# Shaping a minibinder against a haloacid dehalogenase

The target is a haloacid dehalogenase from Acidithiobacillus, or possibly one domain of it.

Target sequence: MSRMRMAVDADQVLFDFDTAWRSTAEDLLERRLQQCGHSYHLMARYQLSMSEYHRCWAEFHRRKIWRDCPVFPKALATVRSWLDAGHEVFVVSAVDVEARKLRQQALDALGLQRVCLVGVGSKGSKYQTLKILKPDLFADDLWKHCGEAVDAGVPQVVRVSGGHDGGGDPVPGVKVVRGIEEIGL

The starting design is a 70-residue minibinder: MKKEKFKELLKKLESMSFEQAQEYMNNTGVEYFPFFSHDDFKEFNDAVFGSKSADEMLSKLKKLHEKIFK

The two are predicted to dock like this:
């Protein structure tokens, strides 16, 4: 059996963060949010005021949405197939301790107790974590983190499109897919 | 070597508040991964982030230590 190590981002890769955030925001603000372009940045994407942006984040945290965020069904099936094949799976997430705890609860509720959640603290670099983990595959929706994975020497780096521009410049040689189910091993 | 690193990490966490231990593991815990199996590292992290108190966390970690090095 050829065991591999897979590392994936949580938001917009396994968990449908954008739908959960938008739904929370629309409920709080009592209006529909129109997507204005494809910016990764939520304030620009939805043309929110600074006050609205902070209120929506506060409500997202208050409702503990990190725990209750829906999953992408095909991504979940893909992670399960990797585990069933004997592969190691990590979720590499740049969130604070509260969000980390809630995400662990979400993974447990999905029967993904064998997936190892790894934090990087704040929204900092994933470079050192990836140098240490040495995954065979890394998937992320952000170009910055895809670049960090290439620099860390990860042999297969894939961007998951996630419905946004990736927050930066495309990284040469990184294939873009709509979901991790499209990744060939 | 793994036994020394386990004891080093456990002792460090014992010297902190529960909140400090969780912050430490969230920021730097991955640096200990090379000294654990995947499943043991997962169980270590589950004890830190899944426990309701320092006492619960430390009890789980001491049981894990005995399991690994028994």
């Amino acid at each position: 059996m050829s065991r591999m190590r897979m590392a994936v981002d949580a938001d917009q890769v396994l968990f449908d963060f954008d739908t959960a955030w938008r739904s929370t925001a629309e409920d709080l603000l009592e209006r529909r949010l129109q997507q204005c372009g494809h910016s990764y940045h939520l304030m620009a994407r939805y043309q929110l005021s600074m006050s609205e942006y902070h209120r929506c984040w506060a409500e997202f945290h208050r409702r503990k949405i990190w725990r209750d965020c829906p999953v992408f069904p095909k991504a979940l099936a893909t992670v399960r197939s990797w585990l069933d094949a004997g592969h190691e799976v990590f979720v590499v997430s740049a969130v604070d301790v509260e969000a980390r705890k809630l995400r662990q609860q979400a993974l447990d509720a999905l029967g993904l107790q064998r997936v190892c959640l790894v934090g990087v603290g704040s929204k900092g670099s994933k470079y050192q974590t990836l140098k240490i983990l040495k995954p065979d595959l890394f998937a992320d929706d952000l170009w910055k983190h895809c670049g960090e994975a290439v620099d860390a020497g990860v042999p297969q780096v894939v961007r998951v499109s996630g419905g946004h521009d990736g927050g930066g410049d495309p990284v040469p040689g990184v294939k873009v897919v709509r979901g991790i189910e499209e990744i060939g091993l | 070597m793994k036994k020394e690193k386990f004891k080093e990490l456990l002792k460090k966490l014992e010297s902190m508040s529960f909140e400090q231990a969780q912050e430490y593991m969230n920021n730097t815990g991955v640096e200990y991964f090379p000294f654990f199996s995947h499943d043991d590292f997962k169980e270590f992290n589950d004890a830190v982030f899944g426990s309701k108190s320092a006492d619960e966390m430390l009890s789980k970690l001491k049981k894990l230590h005995e399991k690994i090095f028994k």

It rests on the target through its second and third helices. From helix 2, Q22, E23 and N26 gather around the target's V97, while V30 and F33 cover a largely hydrophobic patch that includes target F90, V118, I132 and L133. From helix 3, H38, F41 and K42 meet the target strand carrying C116, and N45 and F49 reach target R100.

Nothing here is measured: structures are predicted, and every effect comes from comparing the interface scores of those predictions. Each trial mutates the template, meaning the leading design at that point.

## Trial 1: K42D/F49Y

Binder K42 hydrogen-bonds to the target's Q113 backbone, and F49 lies against target V97, R100 and K101. What happens with a short acid at one position and an added hydroxyl at the other?

The variant is far inferior by the score. D42 only grazes target C116, Y49 loses K101, and binder N26 gives up its bond to R100. Aspartate probably lacks the reach and the donor group of lysine, though either mutation could be responsible.

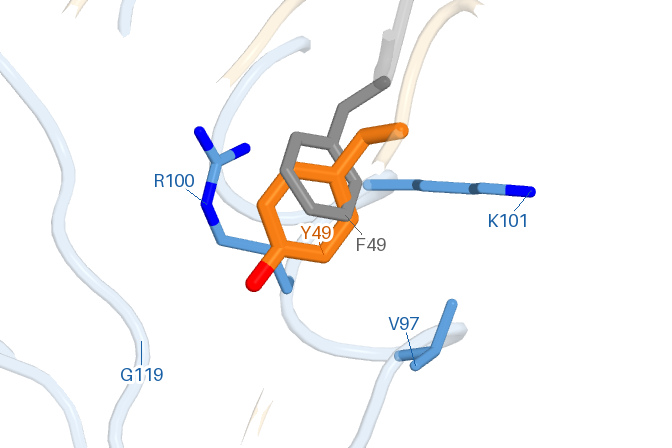
F49Y beside target V97, R100 and K101, with the old side chain gray, the new one orange and target residues blue. The close-ups each come from a single predicted structure, whose polar contacts are dashed; the description keeps to bonds found in a majority of the models.

## Trial 2: N27Q/V30L

Binder N27 skims target G121 and S122, while V30 sits among target V118, T129, I132 and L133. Is there room for one more carbon in each?

The score makes this pair inferior. L30 keeps the same neighbors, but Q27 has no lasting contact and binder N26 loses its backbone bond to target G121. Leucine may nudge the helix out of place.

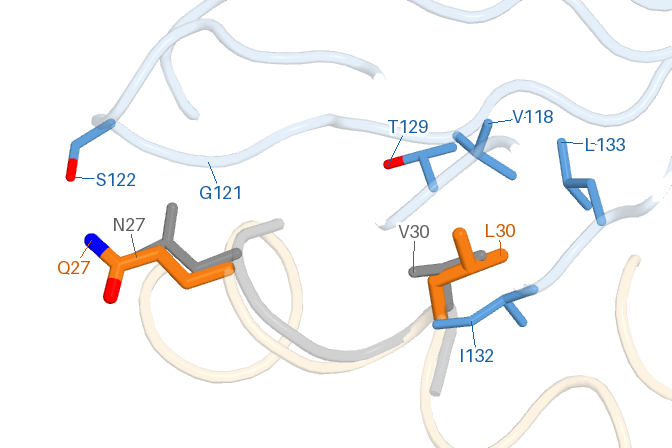
V30L and N27Q near target V118, G121, S122, T129, I132 and L133.

## Trial 3: F33V/H38I

Binder F33 touches target R5, F90 and L133, and H38 touches target E88, F90 and C116. Can branched aliphatic groups stand in for both rings?

By the score the two designs are comparable, so the template stays. V33 no longer reaches R5, while I38 keeps the histidine's partners. Both sites seem to accept nonpolar substitutes, although a gain at one could hide a loss at the other.

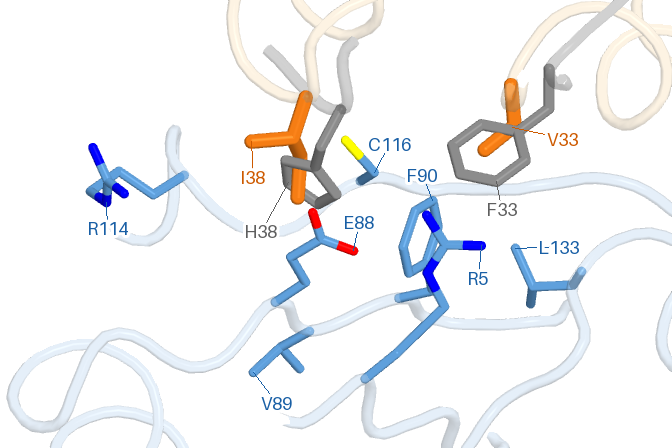
H38I and F33V with target R5, E88, F90, C116 and L133.

## Trial 4: N26Y/N45E

Binder N26 hydrogen-bonds to target R100 and to the backbone of V95 and G121; N45 also bonds to R100. How do a large ring and an acid compare with these amides?

They prove far inferior by the score. Y26 spreads over the target's V95 to V97 stretch and E45 forms a salt bridge with R100, but position 26 loses its bonds to R100 and G121. The new contacts apparently do not compensate for disturbing a compact polar network.

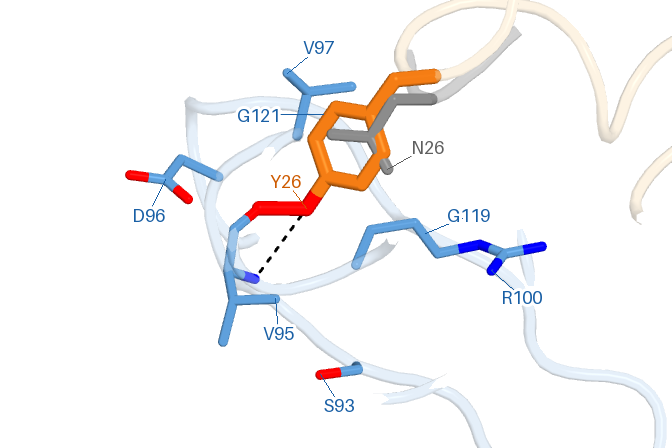
N26Y among target V95, D96, V97, R100, G119 and G121.

## Trial 5: F33M/F49H

Binder F33 covers target R5, F90 and L133, and F49 covers target V97, R100 and K101. What do a flexible chain and a polar ring make of these places?

The result is inferior by the score. M33 preserves its partners, whereas H49 retains only R100, now with a hydrogen bond, and binder N45 loses its own bond to that arginine. This points tentatively to position 49.

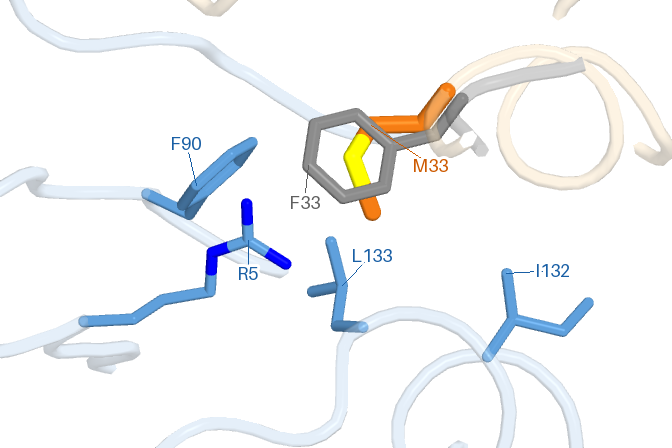
F33M next to target R5, F90 and L133.

## Trial 6: E23K/N45S

Binder E23 leans on target V97, and N45 bonds to target R100. What follows from reversing the first residue's charge and shortening the second?

The score rates the variant far inferior. S45 still bonds to R100, but K23 hardly meets V97, binder N26 loses R100, and binder V30 slips off target V118 and L133. Losses this widespread suggest that helix 2 has shifted.

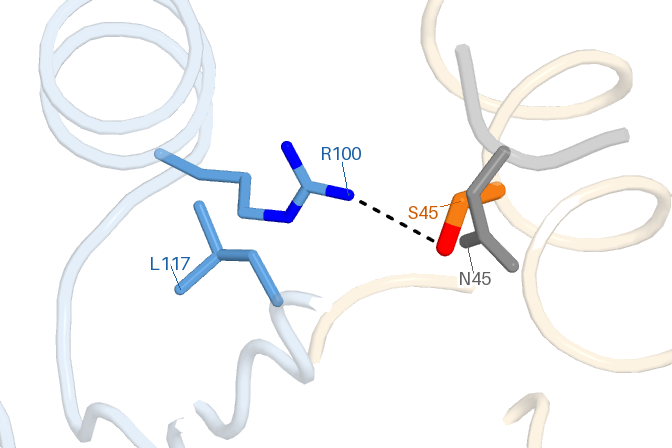
N45S with target R100 and L117.

## Trial 7: E23D/F49Y

Binder E23 and F49 both touch target V97, with F49 extending to R100 and K101. Does it matter if the acid is shorter and the ring carries a hydroxyl?

It does: this design is far inferior by the score. Y49 keeps its partners this time, but D23 has little hold on V97, and binder V30 again leaves target V118 and L133. Since the charge is conserved, glutamate's length may count, though tyrosine cannot be cleared.

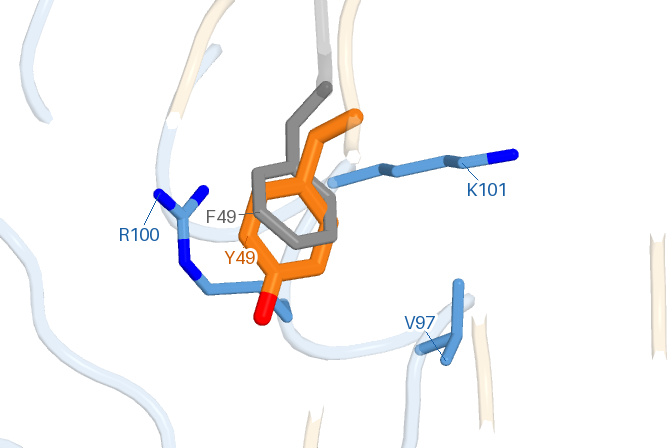
F49Y against target V97, R100 and K101.

## Trial 8: E31I/K42Q

Binder E31 rests against target I132, and K42 bonds to the target's Q113 backbone alongside V115 and C116. How does the design respond to losing both charges?

It comes out about level by the score and is not adopted. I31 only brushes I132, while Q42 keeps the backbone bond and the C116 contact. A long hydrogen-bond donor therefore seems sufficient at position 42, even without a charge.

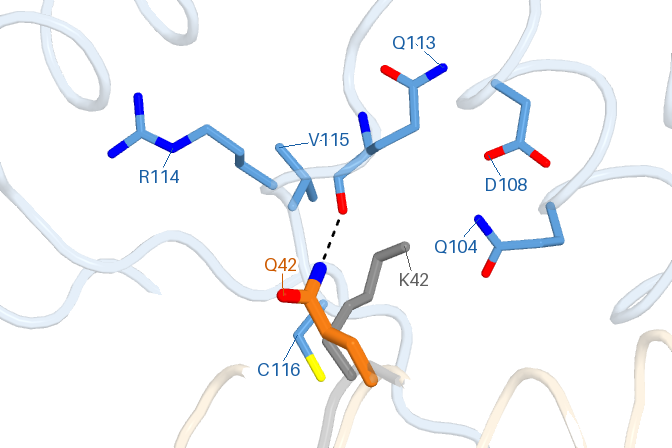
K42Q near target Q113, R114, V115 and C116.

## Trial 9: M25R/N45I

Binder M25 lies at the fringe of target R100, to which N45 hydrogen-bonds. What if that arginine faces another arginine and an isoleucine?

The variant is far inferior by the score, and the prediction cannot place it reliably, so its contacts are unknown. Charge repulsion and the loss of a hydrogen-bond acceptor are both plausible causes.

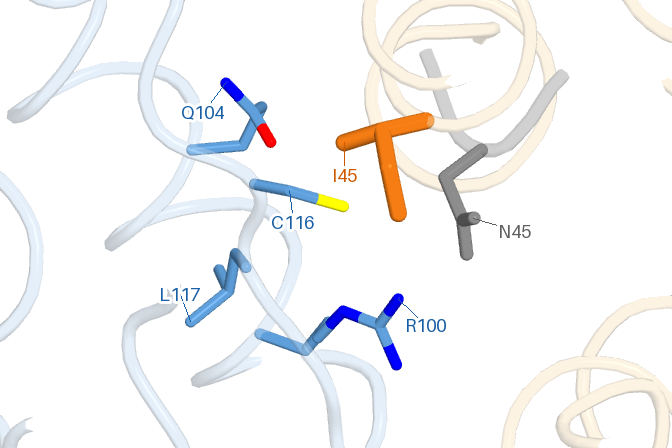
N45I, overlaid on the template's pose, near target R100, Q104, C116 and L117.

## Trial 10: F33L/N45D

Binder F33 spans target R5, F90 and L133, while N45 bonds to target R100. Do leucine and an acid of asparagine's size suit them?

By the score, the template is superior to this variant. L33 loses R5, and D45 makes a salt bridge with R100. Valine also lost R5 in trial 3 with no net penalty, so suspicion falls on the acid, although the contacts do not show why it would hurt.

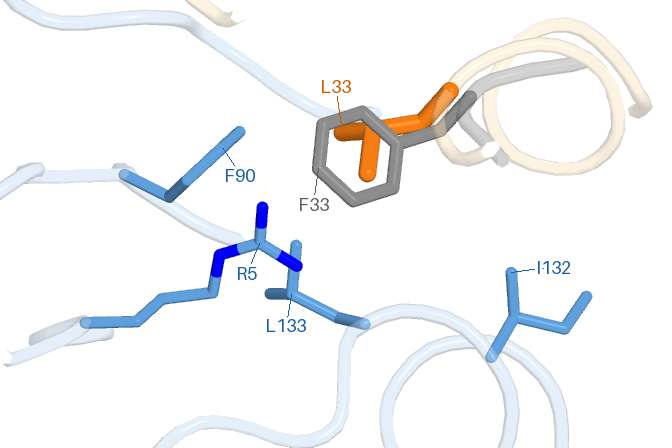
F33L beside target R5, F90, I132 and L133.

## Trial 11: E23D/K42E

Binder E23 contacts target V97, and K42 bonds to the target's Q113 backbone. What comes of a shorter acid at 23 and a long one at 42?

This combination scores as far inferior. D23 again pulls back from V97. E42 touches target R114 and C116 but loses the backbone bond, as expected if that bond needs a side-chain donor.

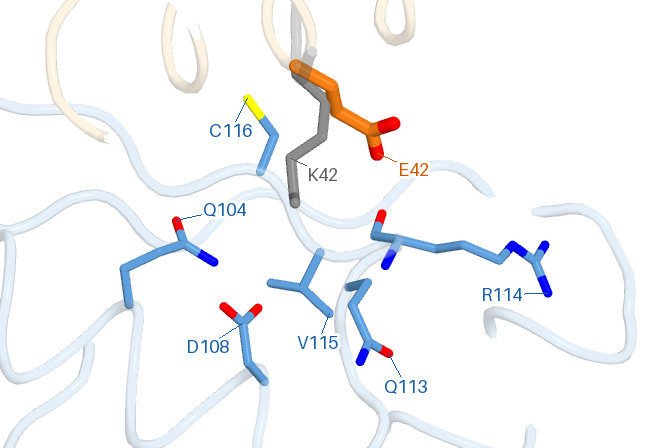
K42E with target Q113, R114, V115 and C116.

## Trial 12: K7E/V30I

Binder K7, in helix 1, makes no persistent contact, while V30 nestles among target V118, T129, I132 and L133. What do a distant charge reversal and a larger beta-branched residue bring?

The variant is superior by the score and becomes the template. E7 stays off the target, I30 loses L133, and binder F33 picks up target I132. These contacts do not explain the gain; E7 might act through overall charge or the binder's own fold.

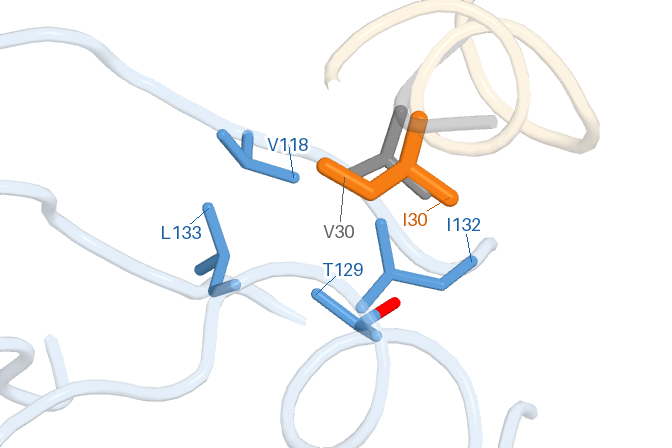
V30I among target V118, T129, I132 and L133.

## Trial 13: T28E/I30V

Binder T28 has no regular partner, and I30 touches target V118, T129 and I132. What changes if valine returns together with another acid?

The score is essentially unchanged, and the template keeps I30. V30 regains target L133, while E28 stays clear of the interface. Valine and isoleucine look interchangeable, which hints that K7E supplied the previous gain.

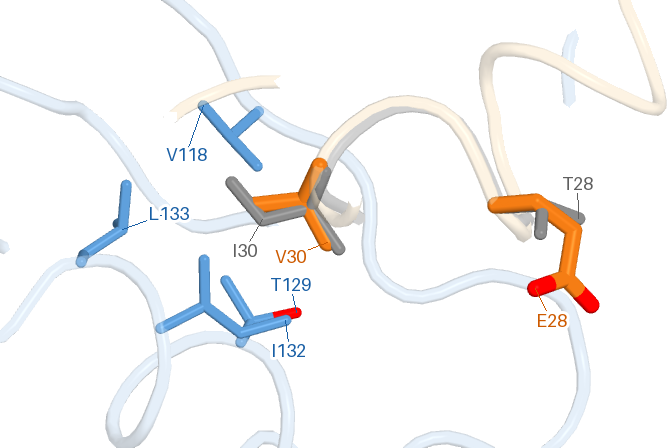
I30V and T28E, with target V118, T129, I132 and L133.

## Trial 14: K42M/F49R

Binder K42 still bonds to the target's Q113 backbone, and F49 now lies along target R100 and K101. Can the positive charge move from one position to the other?

The design that results is far inferior by the score. M42 cannot make the backbone bond, R49 puts a like charge beside R100, and binder N45 loses its bond to that arginine. Both mutations probably contribute.

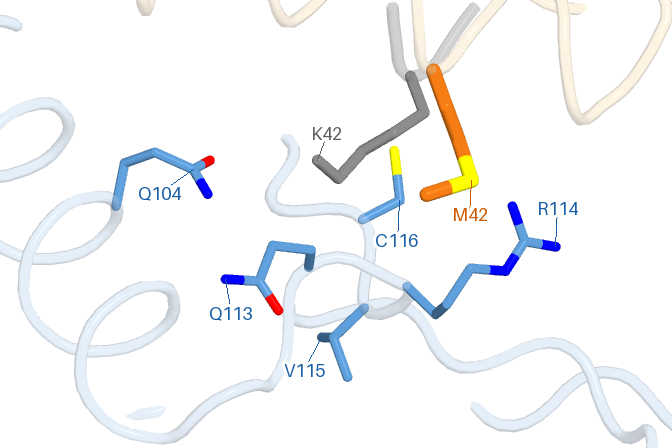
K42M near target Q113, R114, V115 and C116.

## Trial 15: I30V/H38F

Binder I30 meets target V118, T129 and I132, and H38 meets target E88 and F90. How does valine fare when paired with phenylalanine at 38?

The score finds this pair superior, and it becomes the template. V30 recovers target L133, and F38 extends across target E88, V89, F90 and C116. Because I30V looked neutral in trial 13, the likely cause is the larger, nonpolar ring covering the strand surface more fully.

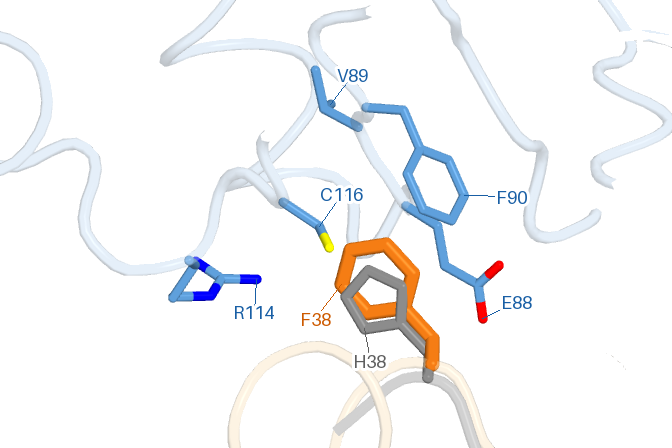
H38F over target E88, V89, F90 and C116.

## Trial 16: K2G/F36M

Binder K2 and F36 sit in loops, neither in sustained contact with the target. Does the interface respond to changing them?

The two designs are about even by the score, so neither mutation is kept. G2 and M36 also stay off the target, which probably explains the lack of effect.

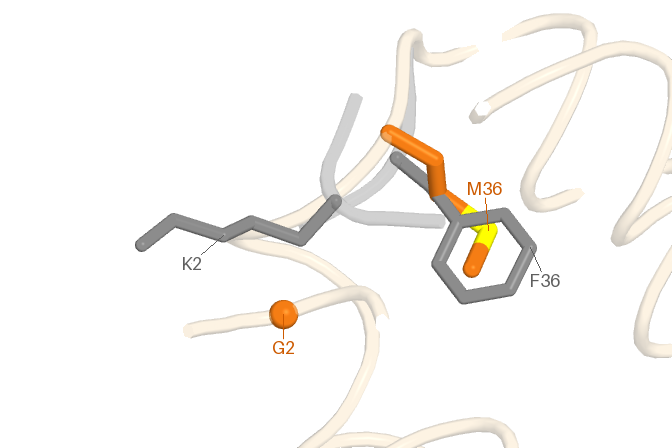
K2G and F36M, with no target residue near enough to draw.

## Trial 17: F38K/F49W

Binder F38 covers target E88, V89, F90 and C116, while F49 flanks target R100 and K101. What about a lysine near that glutamate and a bigger ring at 49?

By the score, the pair is far inferior. W49 adds target V97, but K38 holds only E88, and binder K42 loses target R114, V115 and C116. Lost cover over the strands is a likely cause, though tryptophan's bulk may share the blame.

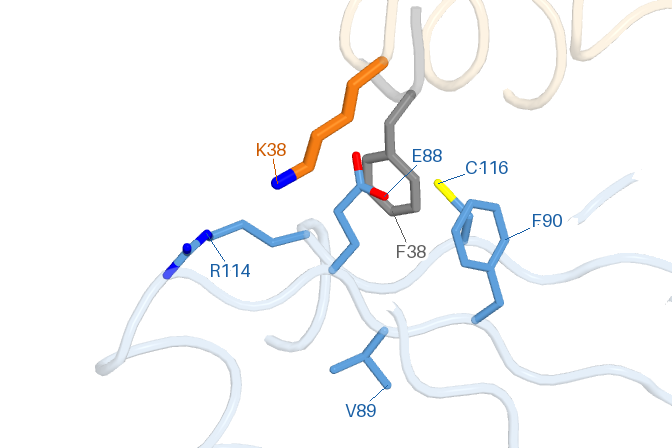
F38K beside target E88, V89, F90 and C116.

## What this target wants

The best design comes from trial 15. It differs from the start by K7E/H38F, is far superior to it by the score, and has a confidently predicted interface.

Final sequence: MKKEKFEELLKKLESMSFEQAQEYMNNTGVEYFPFFSFDDFKEFNDAVFGSKSADEMLSKLKKLHEKIFK

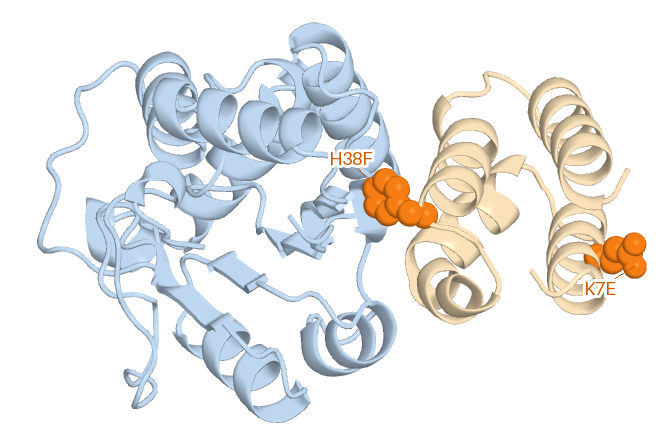
The final complex, with the target pale blue, the binder pale orange and the side chains changed from the start as orange spheres.

Every trial pairs two mutations, so preferences at single positions remain inferences. Over the target's hydrophobic patch and strands, the predictions favor nonpolar cover: valine or isoleucine rather than leucine at binder position 30, a hydrophobic residue at 33, and phenylalanine rather than lysine at 38. At 42 they favor a long donor, lysine or glutamine, for the target's Q113 backbone, and disfavor acids and methionine.

Around target V97, R100 and K101, they favor keeping binder E23, N26, N45 and F49, since every variant that replaces one of these is inferior by the score. That means a full-length glutamate, two small neutral amides and a plain aromatic ring. Extra positive charge near R100 is best avoided, yet neither acid that forms a salt bridge with it comes with a predicted gain. Away from the interface, E7 is worth keeping, although its role is unexplained.